# Nanobody mutations against a Bacteroidales DUF4488 domain-containing protein

Target, a DUF4488 domain-containing protein from Bacteroidales: MMKKFLMLFAFILGATTISAQSVKKADLVGTWQLCNMIDGMLDSSPEIKRAPYLKVFSPGGALTNLMISKEGDVFLTMEGTYEKKSDSSYVEHIKKLLVSSAMDGVDNLMKYEFLNENLMVITFQIVDENGEKMNCQEVWERVSMPSRK

Starting nanobody binder, numbered sequentially along the chain: EVQLVESGGGLVQAGDSLRLSCTASGRGIKLRPIAWFRQAPGKEREFVSVIAWHSDDTDYADSVRGRFSISADSAKNTVYLQMNSLKPEDTAVYYCAVGLLPSSTGYRNARMYGHWGQGTQVTVSS

This is the structural model for those sequences.
Amino acid sequence: MMKKFLMLFAFILGATTISAQSVKKADLVGTWQLCNMIDGMLDSSPEIKRAPYLKVFSPGGALTNLMISKEGDVFLTMEGTYEKKSDSSYVEHIKKLLVSSAMDGVDNLMKYEFLNENLMVITFQIVDENGEKMNCQEVWERVSMPSRK
Amino acid sequence: EVQLVESGGGLVQAGDSLRLSCTASGRGIKLRPIAWFRQAPGKEREFVSVIAWHSDDTDYADSVRGRFSISADSAKNTVYLQMNSLKPEDTAVYYCAVGLLPSSTGYRNARMYGHWGQGTQVTVSS
Repeated sequence: MMKKFLMLFAFILGATTISAQSVKKADLVGTWQLCNMIDGMLDSSPEIKRAPYLKVFSPGGALTNLMISKEGDVFLTMEGTYEKKSDSSYVEHIKKLLVSSAMDGVDNLMKYEFLNENLMVITFQIVDENGEKMNCQEVWERVSMPSRK
Repeated sequence: EVQLVESGGGLVQAGDSLRLSCTASGRGIKLRPIAWFRQAPGKEREFVSVIAWHSDDTDYADSVRGRFSISADSAKNTVYLQMNSLKPEDTAVYYCAVGLLPSSTGYRNARMYGHWGQGTQVTVSS
């Protein structure tokens, strides 16, 4: 009963070859570090570099961004909440944003896709200097506890 | 409010060097990259170079790689563009700009920048 149910559950997820091999379900909850991809698009296999920006999705719905300076100082850069809307979207509710108080209280629709359990792409819109919207992507890597030796 | 002030432009001969400065101020300025773009008469703005304040990540357009060097002095809120071996083709108004996002994704696209300086003229005579 349980063994067949688990196999059916994995099959229903519409998984690729990897999912058919008992891939764990990815989740937004956790601590993520921004990957500094030199090109703003995931083109020609750029080397993934870590940037000193963190995003923390708490189980209770809190969302916090922070930055670490070269001098070792740590700053909160955004405080707010998130609300998952689907398996590929959440709404970001900004309470306070360091770079602009004009964004305080703004809700943003964020699209996300897990490339694997530890790497996700977030897609969102910005407004350029001409007032036109454009899609932007950020790549985030999950922060985990290193293996003990 | 973000403010960017460029300086250091001028008239020089081919082979000479110049150093441009961009002094930046405003809330959260160091959370975002600073780039140099240039615009020759009748042409679109062209990416030149970019630096992230806190990661020392830099990049350059192919046309200037090896001749131009970007650096930042965080204590002075200033980004420098050292331009060596200048060519007549480098003649343009040079603008510094601050990115709309804290990351460097899309940093070569001028649409990713929201605040621009007034520009400084660089003229390279043959």

All structures and binding effects described here are computed, not measured.

## Trial 1: leucine in place of Pro102

Binder Pro102, in CDR3, rests against target Tyr53 and hydrogen-bonds to it through the backbone. Under this mutation, the interface is predicted to become neither stronger nor weaker. Leucine keeps both contacts and reaches target Thr77 and Val99, but binder Tyr107 leaves target Ile38, possibly offsetting the gain. The starting design remains the parent sequence, which changes only when a variant improves on it.

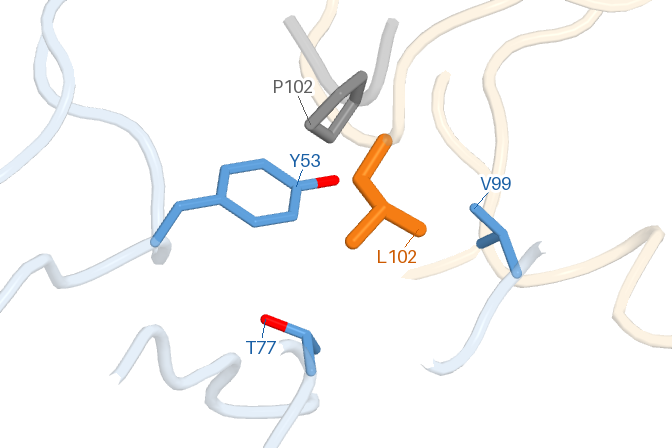
Leucine in place of Pro102 near target Tyr53, Thr77 and Val99, with the old side chain gray, the new orange and target residues blue. Only one of the repeated predictions is pictured each time, with dashes for its possible hydrogen bonds; the text goes by what most predictions agree on, which may be fewer bonds.

## Trial 2: tyrosine in place of Ser103, asparagine in place of Thr105 and Arg111

In CDR3, Ser103 grazes target Leu34 and Glu138, Thr105 hydrogen-bonds to the target's Gln137 backbone, and Arg111 forms a salt bridge with target Asp128. The variant is expected to leave the binder less able to bind. No reliable pose emerges, though losing the charge pair may contribute.

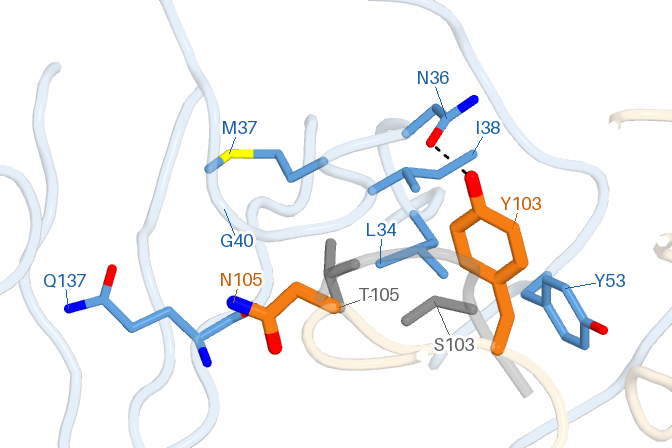
Asparagine in place of Thr105 and tyrosine in place of Ser103, near target Leu34, Gly40 and Gln137.

## Trial 3: isoleucine in place of Ser55, leucine in place of Pro102

Ser55, in CDR2, brushes target Pro52 and Lys70, while Pro102 meets target Tyr53. With these mutations, predicted affinity rises, and the variant becomes the parent sequence. Ile55 settles against target Pro52, and Leu102 against target Thr77 and Val99. Since Leu102 alone makes little difference, the new hydrophobic contact at 55 probably helps, independently or together with it.

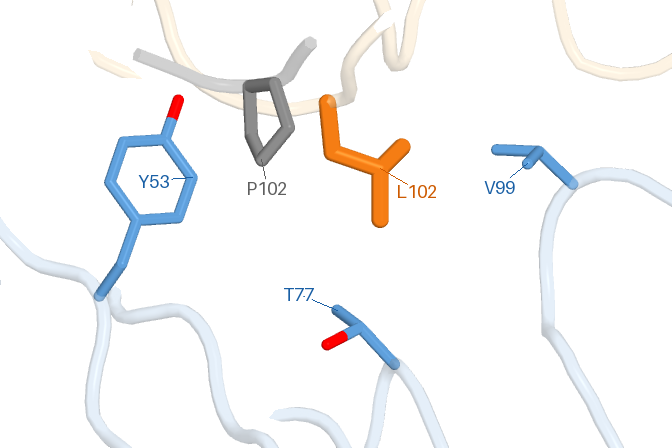
Leucine in place of Pro102, near target Tyr53, Thr77 and Val99.

## Trial 4: histidine in place of Leu100, leucine in place of Tyr107

In CDR3, Leu100 skims target Ile126, Val127 and Asp128, and Tyr107 skims target Asp39. The variant's predicted affinity is far lower than that of the parent sequence. His100 only grazes target Ile126, Leu107 finds no stable partner, and binder Thr105 loses a hydrogen bond to target Glu138. A polar ring may suit the largely hydrophobic strand poorly, though neither mutation is isolated.

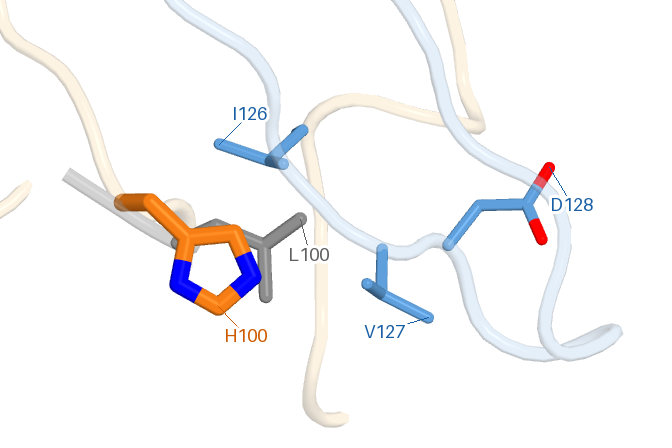
Histidine in place of Leu100, near target Ile126, Val127 and Asp128.

## Trial 5: histidine in place of Tyr113

Tyr113, in CDR3, has no lasting target contact. Under this mutation, the modelled interface stays about as strong. Histidine just reaches target Glu129, apparently too lightly to matter.

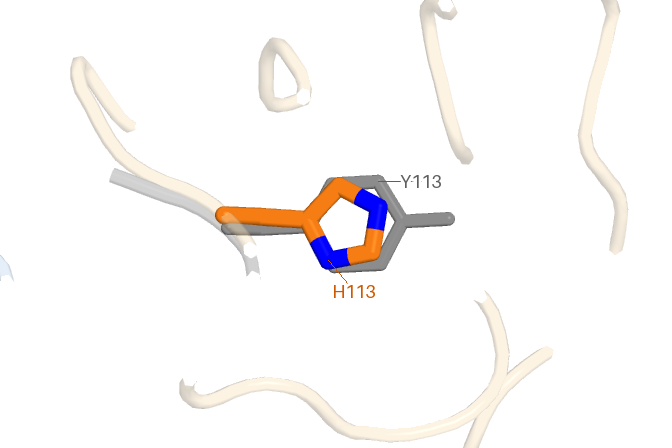
Histidine in place of Tyr113, with no target residue close enough to draw.

## Trial 6: asparagine in place of Gly106, serine in place of Asn109

In CDR3, Gly106 brushes target Met37 and Asp39, and Asn109 makes a backbone hydrogen bond to the latter. The variant is predicted to bind less well. Neither new residue holds the target, and binder Thr105 and Arg108 also lose contacts, suggesting a shifted loop.

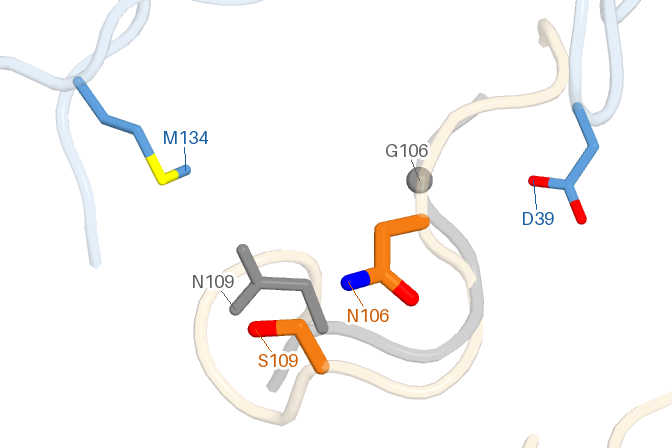
Asparagine in place of Gly106 and serine in place of Asn109, near target Asp39 and Met134.

## Trial 7: leucine in place of Ile55, serine in place of Leu100, proline in place of Leu101

Binder Ile55 contacts target Pro52, Leu100 skims target Ile126, and Leu101 lies against target Phe124. With these mutations, computed affinity falls sharply. The pose is uncertain, but removing two adjacent leucines plausibly strips CDR3 of hydrophobic support.

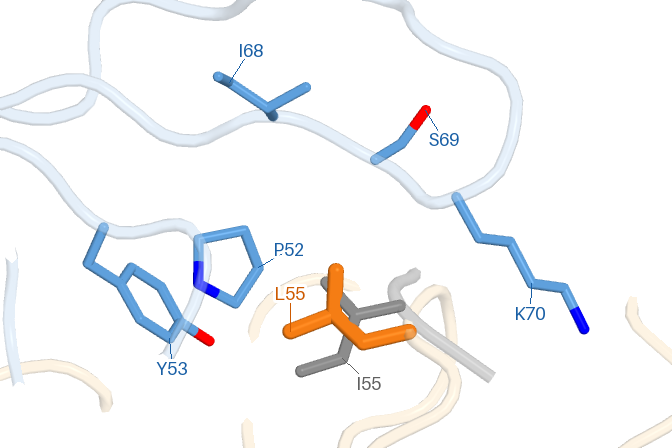
Leucine in place of Ile55, near target Pro52, Tyr53 and Lys70.

## Trial 8: glycine in place of Leu100

Binder Leu100 touches target Ile126 through Asp128 only lightly. The variant's predicted affinity is far below that of the parent sequence, with no dependable pose. Such light contacts do not explain the loss; leucine may instead brace CDR3.

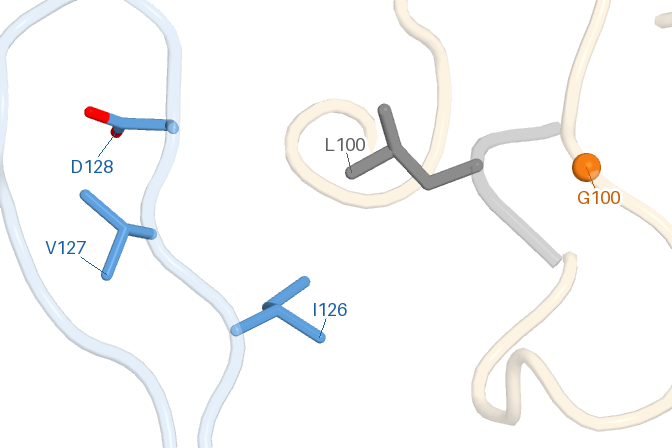
Glycine in place of Leu100, near target Ile126, Val127 and Asp128.

## Trial 9: asparagine in place of Leu31, isoleucine in place of Leu102

Leu31, in CDR1, contacts target Met67 and Leu98, while Leu102 engages target Tyr53, Thr77 and Val99. Under these mutations, the interface is expected to weaken. Asn31 retains only target Leu98, and Ile102 only target Val99. Added polarity or altered branching may fit this largely nonpolar patch poorly.

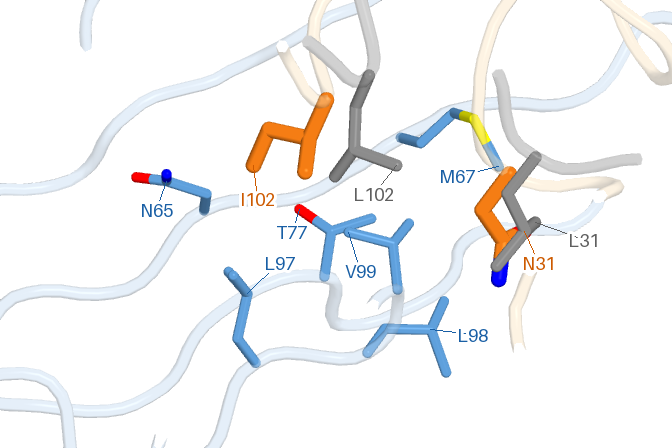
Isoleucine in place of Leu102 and asparagine in place of Leu31, near target Met67, Leu98 and Val99.

## Trial 10: tryptophan in place of Tyr107, phenylalanine in place of Arg108

Binder Tyr107 grazes target Asp39, which binder Arg108 holds through packing and a backbone hydrogen bond. The variant is predicted to be less able to bind. Neither new ring makes steady contact, and the acidic target loop probably prefers arginine's positive charge.

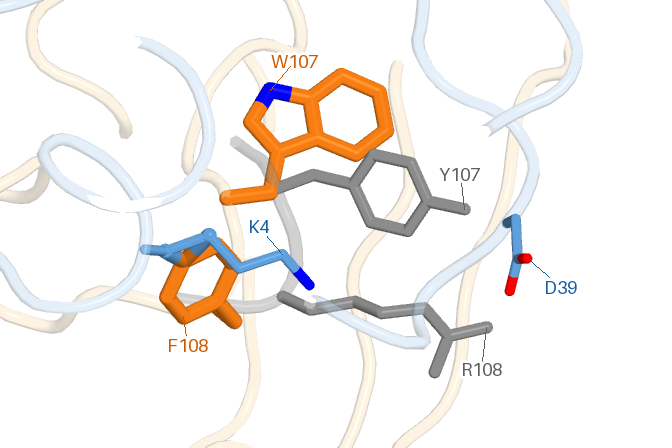
Phenylalanine in place of Arg108 and tryptophan in place of Tyr107, near target Lys4 and Asp39.

## Trial 11: tryptophan in place of Leu102, leucine in place of Ser103

Both binder residues contact target Tyr53, and Leu102 also covers target Thr77 and Val99. With these mutations, modelled affinity drops steeply. Leu103 stays against target Tyr53, but Trp102 keeps only target Val99 and loses the backbone hydrogen bond. The pair may be too bulky.

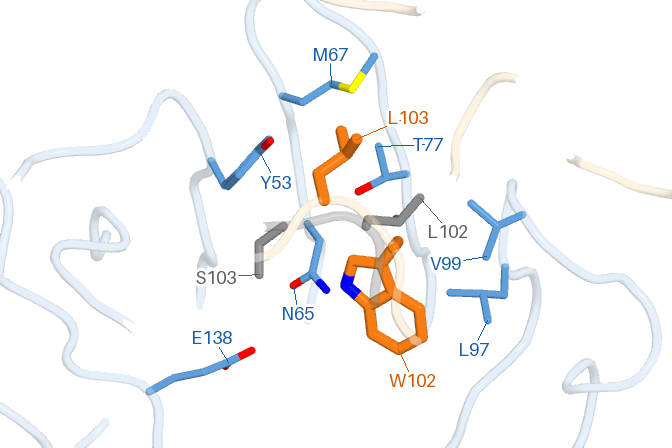
Tryptophan in place of Leu102 and leucine in place of Ser103, near target Tyr53, Thr77 and Val99.

## Trial 12: isoleucine in place of Gly106

Binder Gly106 lightly touches target Met37 and Asp39. Compared with the parent sequence, the variant has lower predicted affinity. Isoleucine makes no lasting contact, and binder Thr105 releases target Glu138. A branched side chain probably hinders a turn that glycine permits.

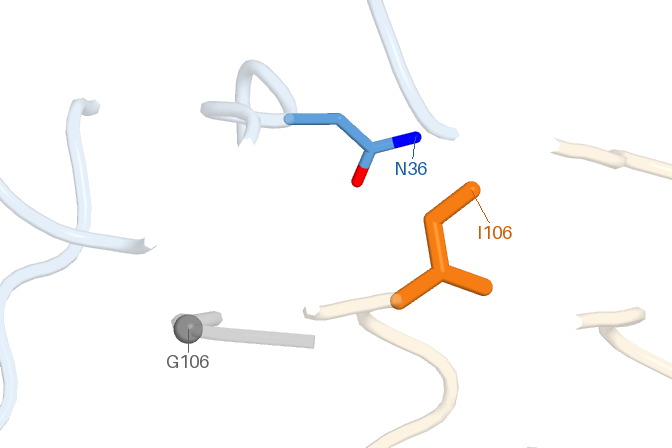
Isoleucine in place of Gly106 near target Asn36, with the old binder laid onto the new pose.

## Trial 13: aspartate in place of Tyr107

Binder Tyr107 has only marginal contact with target Asp39. Under this mutation, computed interface strength is essentially unchanged. Aspartate finds no steady partner, suggesting that the ring is dispensable. Binder Thr105 and Arg108 lose contacts here too, so similar losses need not explain earlier declines.

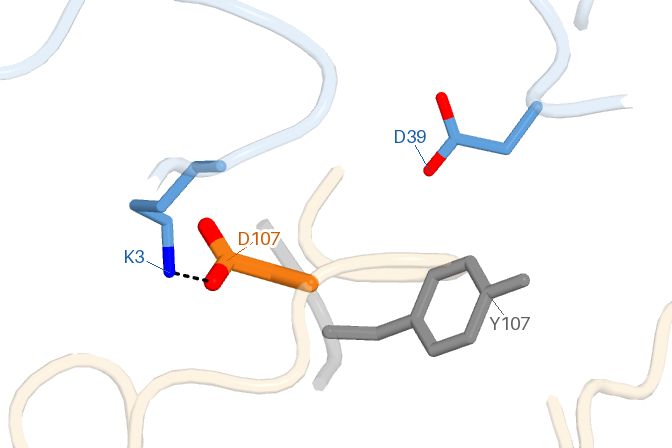
Aspartate in place of Tyr107, near target Lys3 and Asp39.

## Trial 14: leucine in place of Ile29, alanine in place of Tyr107, histidine in place of Tyr113

Ile29, in CDR1, and Tyr113 lack stable target contacts, while Tyr107 brushes target Asp39. The variant is predicted to bind better and becomes the parent sequence. Of the new residues, only His113 grazes the target, at Glu129. That glutamate trades a hydrogen bond with binder Trp116 for one with the binder's His115 backbone, and Leu102 gains packing against target Tyr53. The benefit seems indirect and cannot be assigned to one mutation.

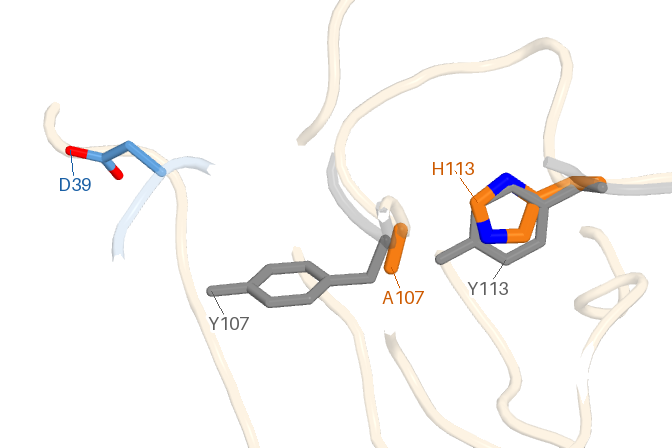
Alanine in place of Tyr107 and histidine in place of Tyr113, with target Asp39.

## Trial 15: phenylalanine in place of Leu102, asparagine in place of Arg111

Binder Leu102 nestles among target Tyr53, Met67, Thr77 and Val99, and Arg111 pairs with target Asp128. With these mutations, predicted affinity falls greatly. Phe102 exchanges packing against target Tyr53 and Met67 for Leu98, while Asn111 touches target Met134 but forms no salt bridge. Either the bulk or the lost charge could be responsible.

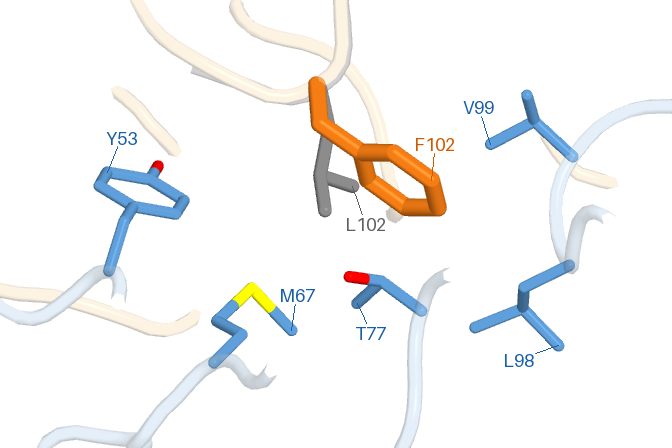
Phenylalanine in place of Leu102, near target Tyr53, Met67 and Leu98.

## Trial 16: glutamine in place of Leu101, phenylalanine in place of Leu102, glutamate in place of Arg108

Binder Leu101 contacts target Phe124, Leu102 occupies the target's Tyr53 patch, and Arg108 now skims target Asp39. The variant's computed affinity is far lower than that of the parent sequence. Without a trustworthy pose, lost hydrophobic packing and repulsion between acids remain conjectures.

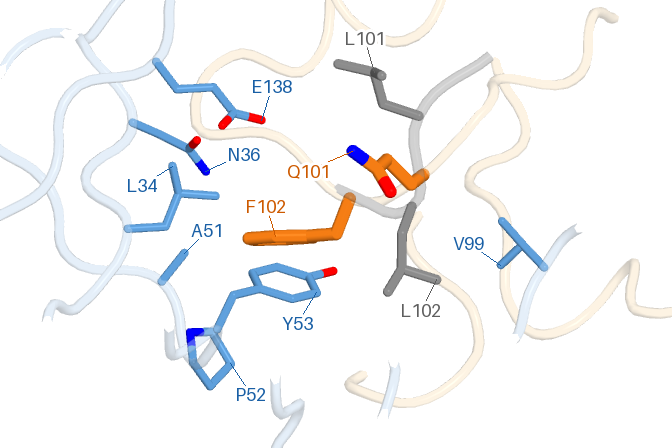
Phenylalanine in place of Leu102 and glutamine in place of Leu101, laid onto the earlier pose near target Tyr53 and Val99.

## Trial 17: proline in place of Leu102 and Ala110

Binder Leu102 contacts target Tyr53, Met67, Thr77 and Val99, whereas Ala110, also in CDR3, has no steady partner. Under these mutations, the interface is predicted to weaken. Pro102 keeps only its backbone hydrogen bond, and Pro110 adds no contact. Lost packing, a constrained loop or both may be the cause.

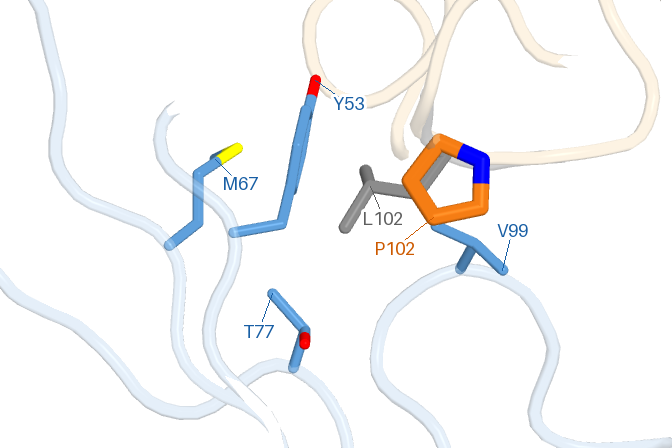
Proline in place of Leu102, near target Tyr53, Met67, Thr77 and Val99.

## Trial 18: glycine in place of Asp56

Asp56, in CDR2, lies against target Lys70. The variant is expected to leave the binder better able to bind, and it is kept. Glycine hardly reaches the lysine, but binder Asp59 gains contact with target Ile38, and binder Gly106 forms backbone hydrogen bonds with target Met37 and Ile38. A more flexible CDR2 may let the binder settle against that loop.

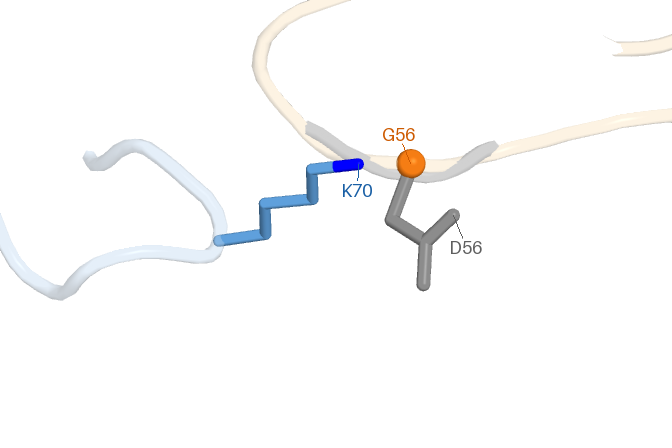
Glycine in place of Asp56, near target Lys70.

## The final design and what the target favors

The best design carries leucine in place of Ile29 and Pro102, isoleucine in place of Ser55, glycine in place of Asp56, alanine in place of Tyr107 and histidine in place of Tyr113. It is predicted to bind far better than the starting design, with moderate confidence in the modelled interface.

Final sequence: EVQLVESGGGLVQAGDSLRLSCTASGRGLKLRPIAWFRQAPGKEREFVSVIAWHIGDTDYADSVRGRFSISADSAKNTVYLQMNSLKPEDTAVYYCAVGLLLSSTGARNARMHGHWGQGTQVTVSS

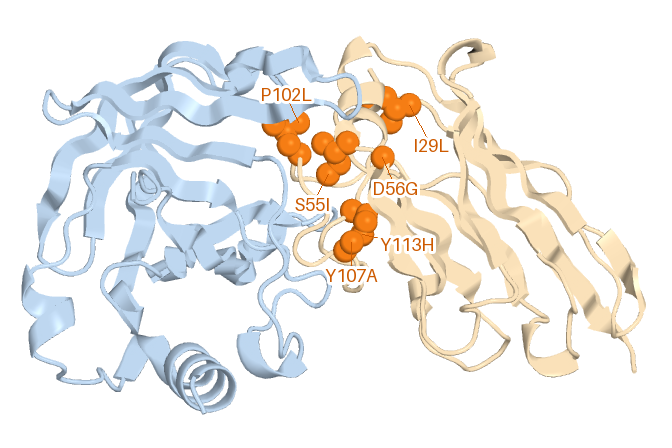
The final complex, with the target pale blue, the binder pale orange and mutated side chains as orange spheres.

The predictions favor medium-sized aliphatic side chains at the hydrophobic contacts: Leu102 against target Tyr53, Thr77 and Val99, Ile55 against target Pro52, Leu101 against target Phe124 and Leu31 against target Leu98. Binder Leu100 appears important despite little contact, while Met112, never varied, covers target Ile126, Met134 and Cys136.

They also favor keeping binder Arg108 and Arg111 opposite target Asp39 and Asp128, respectively, and small residues at binder positions 56, 106 and 107, the last two pairing with the target backbone around Ile38. They argue against glycine at binder position 100 and bulk at 106. On the less certain evidence of combined mutations, they also disfavor aromatic rings at 102, polar replacements for the interface leucines and removal of either arginine.